# Nanobody mutations against a BAF-like protein from Amblyomma

The target, a barrier-to-autointegration factor-like protein from Amblyomma: MWRGAGGSNGSERHHSLGAVAERGSSRSHRVPCKYPCLEKPAMSTTSEKHRNFVSEPMGDKDVTDIAGIDGDLGTRMKDKGFDKAYIVVGKFLVTGRNRDEFIPWLKDVGGANDEQAEACFQCLNEYCREFC

The starting nanobody: QVQLVESGGGSVQAGGSLRLSCAASGSLSNVFMMAWFRQAPGKGREGVAVILKNGLKLDAVKGRFTISQDNAKNTLYLQMNSLKPEDTAMYYCAAFAYYSSSGSSYNTGIDSYWGQGTQVTVSS

The predicted pose of the binder on its target:
């Protein structure tokens, strides 16, 4: 008894390849560290948003509840029909949970940068380990 | 609880077509997503096509595979065209549903339900 909304045939592209995002800046010369120079990987650790998303069923959560997807990226994704977290999970599953397929798609559909795309991929990968 | 039964697999020459069916039964009202997955020998299971409760369809094979449904029969389909030897795999129907207990637990998980699979073999 399950029913799809829309109800009509449509063709849908699977892939749009976006341009490679440019990496962040490099530091000039060797620098004596007055502060901990070990902070660099902290931005790749799990965020509160990540932990919240993977800790419970996603339900009808908005796409912006996924780690790495801020309001601007989320708005661009909604313009393409990706307004709910479960839609993005569906795409992640169809890419085979493969970062080399998922991350380029996320960059193309919403213009995600490298940090956003990696955060989203890791969030979905952990979520699906528990719930997929 | 949801029961899924796949059918329609078989052997076909490269370039041929097959249509897989998945008959769904049981408590379907909480299903928010259905999908076809496949698993080739020695490989991980991968998603092939997804249909969502809002009607959105996603597939991984550049329009060669089309997911669809017949709500009157509670049946999910996968139309597979232009088949290639690399499409050889066991194909599984999956349904993803919310579950909840009324009042004894606020937090609900997602149940995944899987059929037994149907073999697709594509020869050169």
């Amino acid at each position: 008894m399950w029913r799809g909304a829309g109800g009509s045939n449509g063709s849908e592209r699977h892939h749009s390849l976006g341009a490679v995002a440019e990496r962040g800046s490099s530091r000039s010369h060797r620098v004596p560290c007055k502060y901990p120079c070990l902070e660099k990987p902290a931005m790749s650790t799990t965020s509160e948003k990540h932990r919240n998303f993977v800790s419970e069923p996603m339900g009808d959560k908005d796409v912006t509840d996924i780690a790495g997807i801020d309001g601007d990226l989320g708005t661009r994704m909604k313009d393409k029909g990706f307004d709910k977290a479960y839609i993005v999970v569906g795409k992640f599953l169809v890419t085979g949970r493969n970062r080399d397929e998922f991350i380029p798609w996320l960059k193309d559909v919403g213009g995600a940068n490298d940090e956003q795309a990696e955060a989203c991929f890791q969030c979905l990968n952990e979520y699906c380990r528990e719930f997929c | 609880q949801v029961q899924l039964v796949e059918s329609g697999g078989g052997s076909v020459q490269a370039g041929g077509s097959l249509r897989l069916s998945c008959a769904a039964s049981g408590s379907l009202s909480n299903v928010f997503m259905m999908a076809w997955f496949r698993q080739a020998p020695g490989k991980g299971r991968e998603g092939v096509a997804v249909i969502l409760k809002n009607g959105l369809k996603l597939d991984a094979v550049k329009g060669r595979f089309t997911i669809s449904q017949d709500n009157a029969k509670n049946t999910l389909y996968l139309q597979m065209n232009s088949l290639k030897p690399e499409d050889t795999a066991m194909y599984y129907c999956a349904a993803f549903a919310y579950y909840s207990s009324s009042g004894s637990s606020y937090n609900t998980g997602i149940d995944s339900y899987w059929g037994q699979g149907t073999q697709v073999t594509v020869s050169s």

The site combines a largely hydrophobic helical stretch of the target, Tyr86 to Val94, with nearby loops and the N-terminus. The nanobody meets it through all three CDRs and some framework residues. Numbering is sequential along each chain. All structures and binding effects are model predictions, and experiments might disagree.

## Y98L and G109E

With Y98L and G109E in CDR3, predicted affinity is about unchanged. The nanobody docks differently: Tyr98 lay against the target's Gly59, whereas Leu98 meets Phe82 and Lys91. Glu109 only grazes the target's Lys80. Neither mutation is kept.

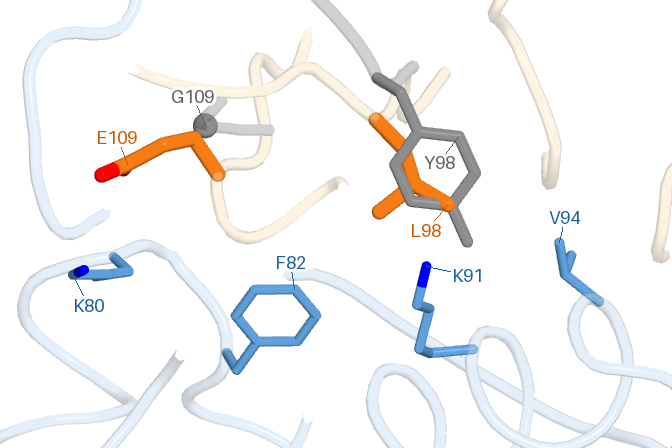
Y98L and G109E near the target's Lys80, Phe82 and Lys91, with the old binder laid onto the new pose (old side chains gray, new orange, target blue). The close-ups each come from a single predicted structure, whose polar contacts are dashed; a bond that most other predictions lack is treated as absent in the text.

## M33F and D59T

The pair M33F and D59T ranks worse, and the model cannot place the variant reliably. Met33 covered the target's Gly90, while Asp59 only brushed Val94. A rigid ring may fit there less easily than flexible methionine, but either mutation could be responsible.

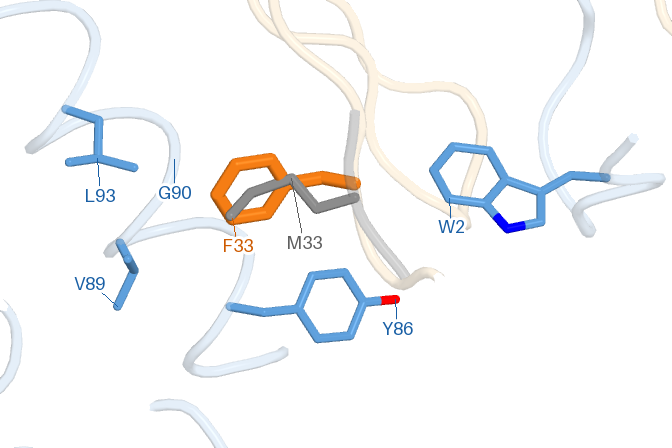
M33F with the target's Tyr86, Val89, Gly90 and Leu93.

## L28F and F32S

Combining L28F and F32S in CDR1 lowers predicted affinity and leaves the docking uncertain. Leu28 touched the target's Met1, and Phe32 lay against Met58 and Tyr86. Small, polar serine probably cannot replace that aromatic surface.

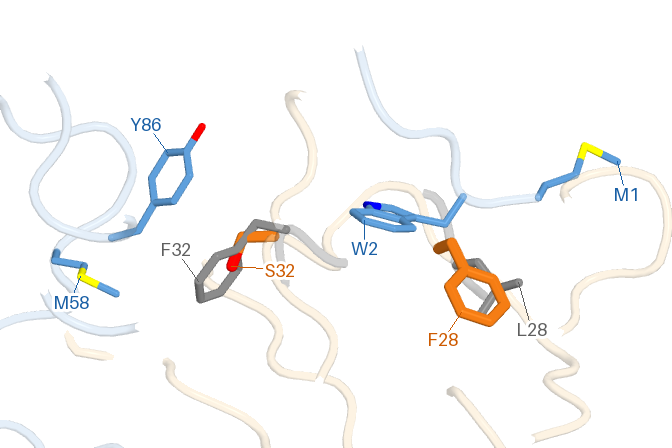
L28F and F32S on the earlier pose, with the target's Met1, Trp2, Met58 and Tyr86.

## K53Y and L58A

K53Y with L58A comes out behind in the prediction, without a dependable binding mode. Lys53 rested on the target's Trp2 and Tyr86, and Leu58 on Phe82 and Lys91. Tyrosine may crowd the first patch, or alanine may leave the second uncovered.

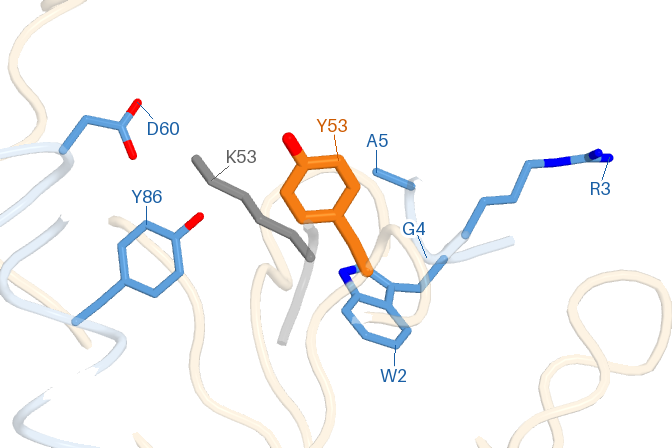
K53Y on the earlier pose, with the target's Trp2 and Tyr86.

## L52F and K53N

With L52F and K53N in CDR2, predicted affinity rises sharply. Leu52 touched the target's Ile87, and Phe52 also covers Gly90, where the absence of a side chain plausibly lets a ring lie close to the helix. Asn53 keeps lysine's contacts with the target's Trp2 and Tyr86 and adds a hydrogen bond to Tyr86.

As the pose shifts, the nanobody's Ile110 replaces Phe37 against the target's Leu93, touches Cys132 and forms a backbone-to-backbone hydrogen bond with Phe131. Both mutations are carried forward.

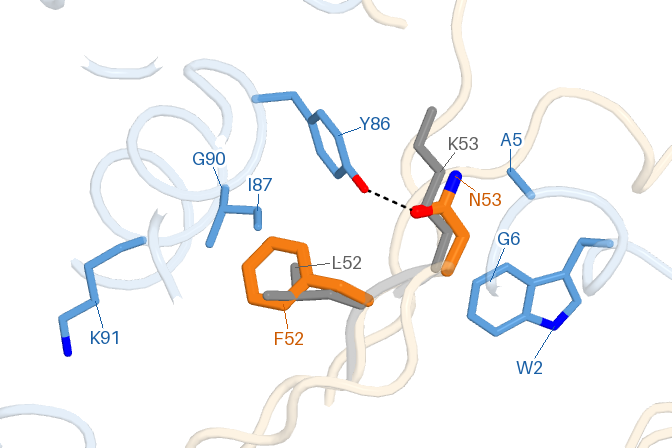
L52F and K53N with the target's Trp2, Tyr86, Ile87 and Gly90, the old binder laid onto the new pose.

## N54Y and G109E

N54Y and G109E make the nanobody much less likely to bind, by the model, and no reliable pose emerges. Asn54 skirted the target's Gly81, Asp83, Tyr86 and Ile87, and Gly109 grazed Phe131. Tyrosine may be too bulky here. Glu109 appeared earlier without a net penalty, though in a different pose.

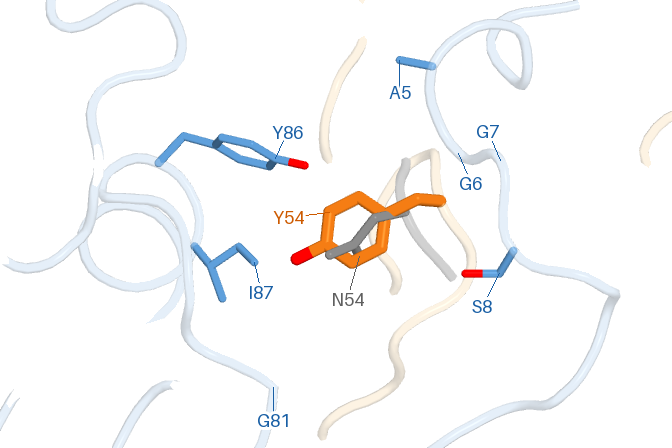
N54Y on the earlier pose, with the target's Gly81, Tyr86 and Ile87.

## G109R and D111E

G109R together with D111E comes out ahead in the prediction. Unlike glycine, Arg109 rests firmly against the target's Phe131 and hydrogen-bonds to the Cys132 backbone, a combination that suits its long chain and polar tip. Position 111 makes no lasting contact before or after.

The pose adjusts, bringing the nanobody's Phe32, Met33 and Phe52 against the target's Gly90, Val94 and Lys91, respectively. Asn53 loses its hold on Tyr86, and Ile110 leaves Cys132. This variant becomes the best design so far.

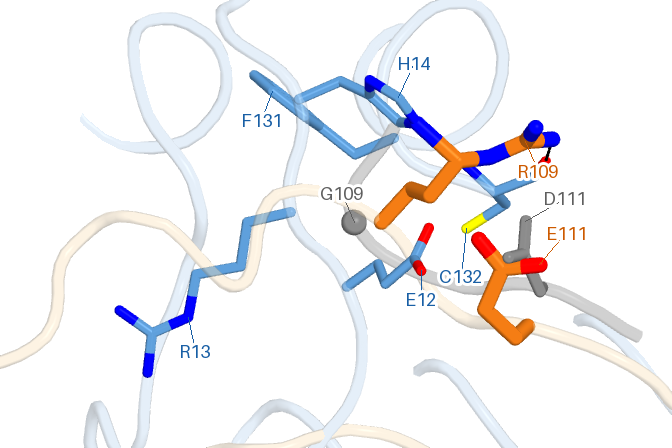
G109R and D111E with the target's Phe131 and Cys132.

## S100D and R109G

Predicted affinity falls with S100D and R109G. Ser100 skimmed the target's Gly59, Asp60 and Tyr86, whereas Asp100 makes no steady contact. Gly109 gives up arginine's packing and hydrogen bond. The nanobody's Phe32, Phe52 and Tyr98 each lose a helix contact, suggesting a looser fit overall.

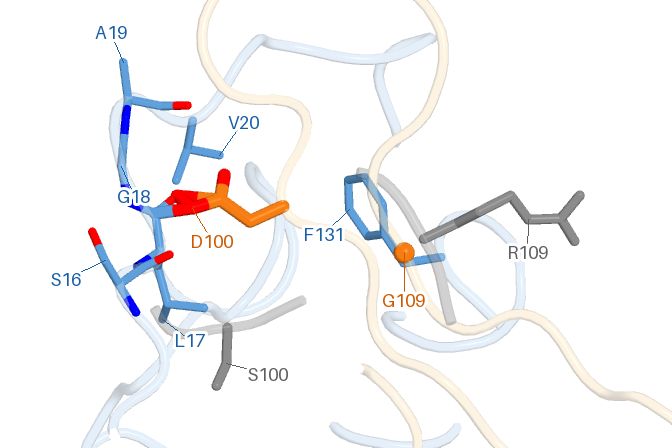
S100D and R109G with the target's Val20 and Phe131, the old binder laid onto the new pose.

## F52I and N54T

F52I with N54T ranks far worse, leaving the pose unresolved. Phe52 spanned the target's Ile87, Gly90 and Lys91, and Asn54 had come to hydrogen-bond with the Gly81 backbone. Both replacements branch close to the main chain and may lack the shape or reach for those contacts.

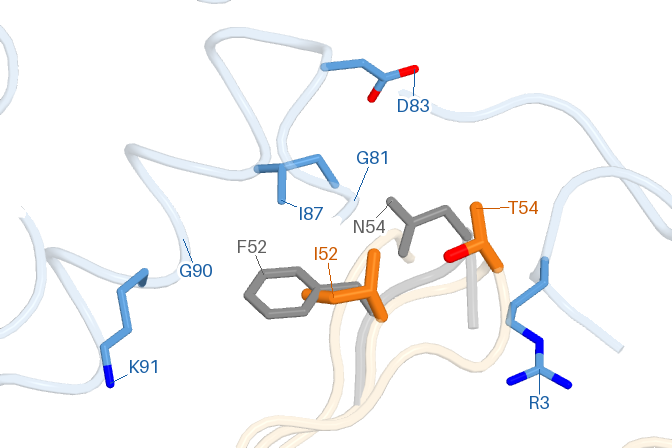
F52I and N54T on the earlier pose, with the target's Gly81, Ile87, Gly90 and Lys91.

## N30T and L56Y

With N30T and L56Y, predicted affinity decreases steeply. Position 30 stays off the target. Tyr56 keeps leucine's contact with the target's Phe82 and adds Lys80, but the nanobody's Leu58 leaves Phe82 and its Phe96 leaves Leu93. The larger ring may win a local contact at the expense of the wider fit.

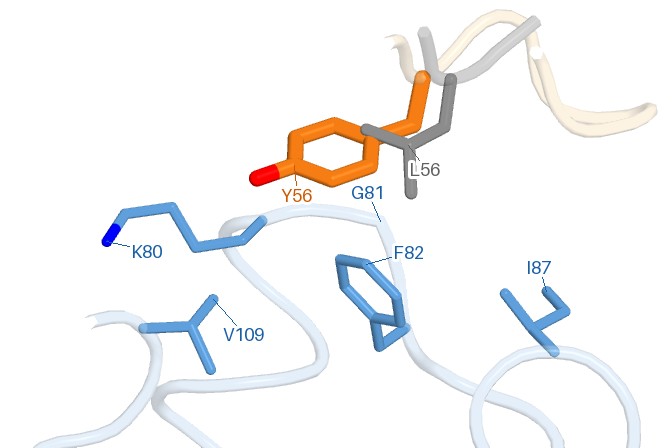
L56Y with the target's Lys80, Gly81 and Phe82.

## N30R and R109G

The N30R and R109G variant is less likely to bind, by the model. Arg30 only brushes the target's Arg3 and Gly4, while Gly109 again loses arginine's grip on Phe131 and Cys132. The nanobody's Phe32, Met33 and Phe52 each shed a helix contact. Asn53 regains its hydrogen bond to the target's Tyr86, apparently without compensating.

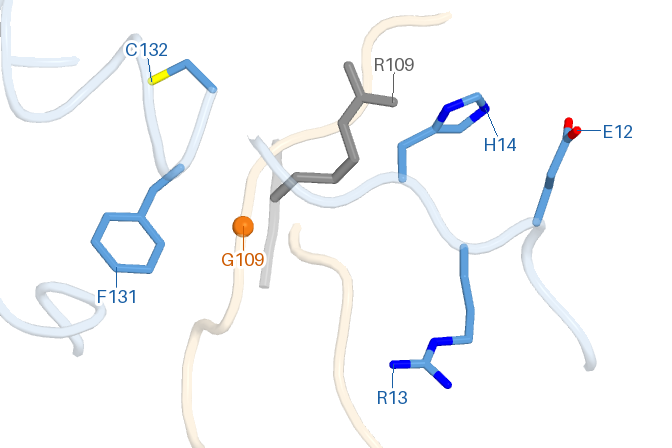
R109G with the target's Phe131 and Cys132.

## L56Q and R109V

L56Q and R109V finish far behind in the prediction. Gln56 trades leucine's hydrophobic contact with the target's Phe82 for contact with Gly81, including a hydrogen bond to its backbone. Val109 still meets the target's Phe131, but its side chain cannot hydrogen-bond. The nanobody's Phe32, Met33 and Phe52 again lose helix contacts. Both mutations tried at position 56 accompany large predicted losses, which suggests that leucine suits it.

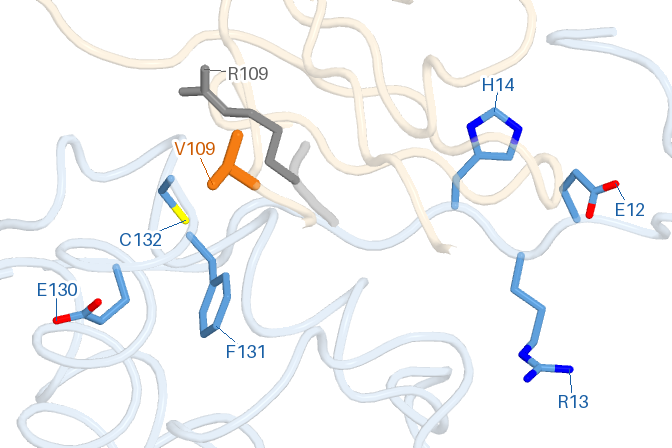
R109V with the target's Glu130, Phe131 and Cys132.

## A97H and S100E

A97H and S100E leave predicted affinity roughly level. Neither His97 nor Glu100 engages the target steadily. The nanobody's Leu56 gains contact with the target's Gly81, while Arg109 loses its hydrogen bond to Cys132, hinting that this bond is dispensable. The mutations are not kept.

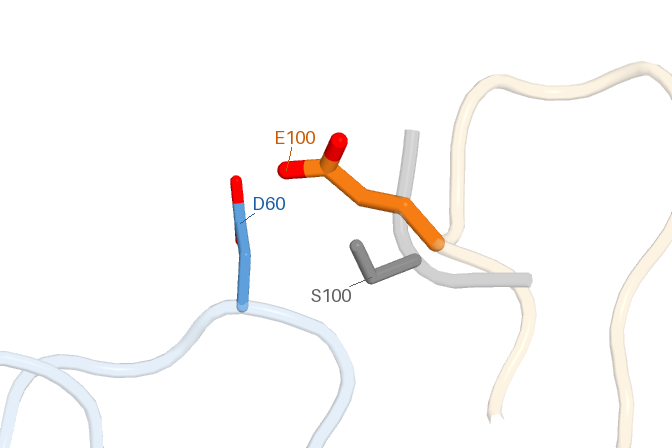
S100E with the target's Asp60, the old binder laid onto the new pose.

## N30Q and R109T

With N30Q and R109T, the design ranks about the same. Gln30 makes no steady contact, and Thr109 keeps the packing against the target's Phe131 without the Cys132 hydrogen bond. Phe32 and Phe52 lose helix contacts, as in several lower-ranked variants, so the contacts do not fully explain the tie. The best design so far stands.

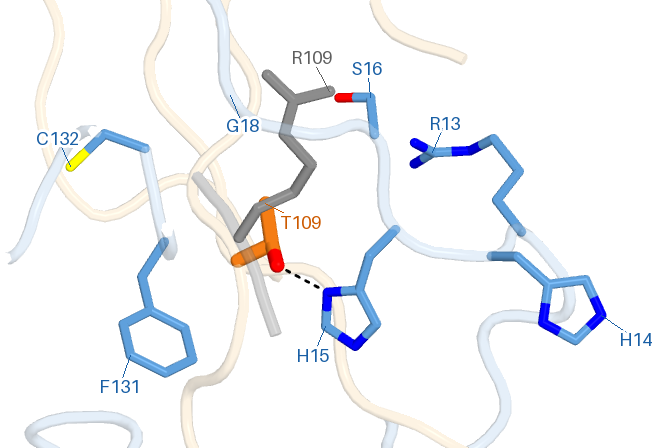
R109T with the target's Phe131 and Cys132.

## F52L and R109G

F52L and R109G, which restore two starting residues, cut predicted affinity heavily and leave no trustworthy pose. Gone are the ring over the target's Ile87, Gly90 and Lys91 and the arginine beside Phe131. The other R109G variants fell less, which points to a contribution from Phe52.

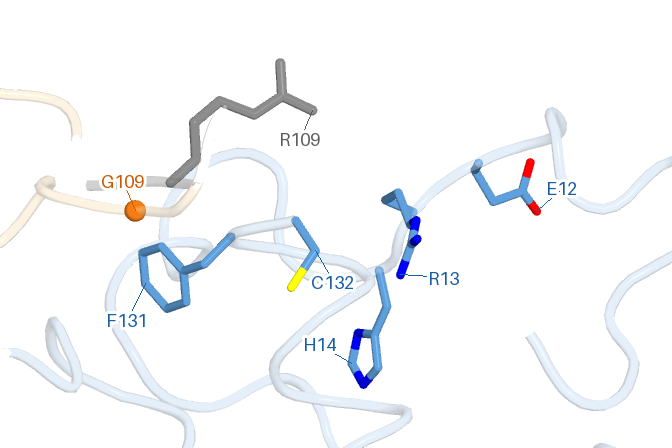
R109G with the target's Phe131 and Cys132.

## The resulting design

The best design overall carries L52F, K53N, G109R and D111E. It ranks far better than the start, and its interface is predicted with confidence.

Its sequence: QVQLVESGGGSVQAGGSLRLSCAASGSLSNVFMMAWFRQAPGKGREGVAVIFNNGLKLDAVKGRFTISQDNAKNTLYLQMNSLKPEDTAMYYCAAFAYYSSSGSSYNTRIESYWGQGTQVTVSS

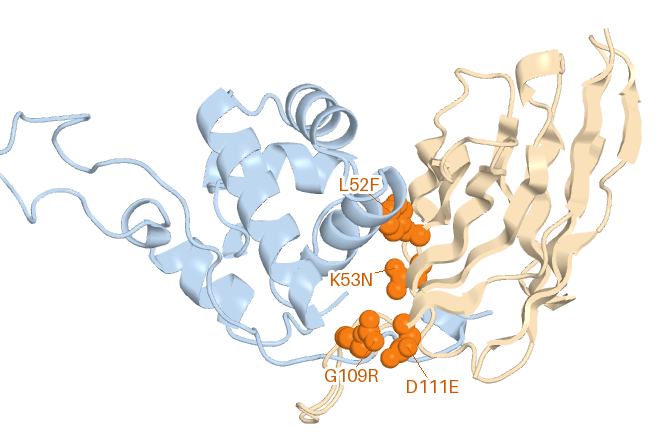
The final complex, target pale blue and nanobody pale orange, with side chains that differ from the start as orange spheres.

## What this target wants

The predictions favor broad hydrophobic coverage of the target's Tyr86 to Val94 helix. An aromatic ring at nanobody position 52 spans Ile87, Gly90 and Lys91, supported by Phe32, Met33 and Phe96. Alongside, the nanobody's Leu56 and Leu58 cover the target's Phe82, and compact, polar Asn54 bonds to the Gly81 backbone.

In CDR3, Tyr98 hydrogen-bonds to the backbone of the target's Met58 and Gly59, while Ile110 covers Val89 and Leu93 and pairs its backbone with Phe131. Position 109 appears to want a side chain against Phe131, with arginine and threonine ranking similarly.

The predictions discourage smaller aliphatic residues at 52, tyrosine or threonine at 54, tyrosine or glutamine at 56, and glycine at 109. Because every mutation was tested with a partner, these single-position preferences remain inferences.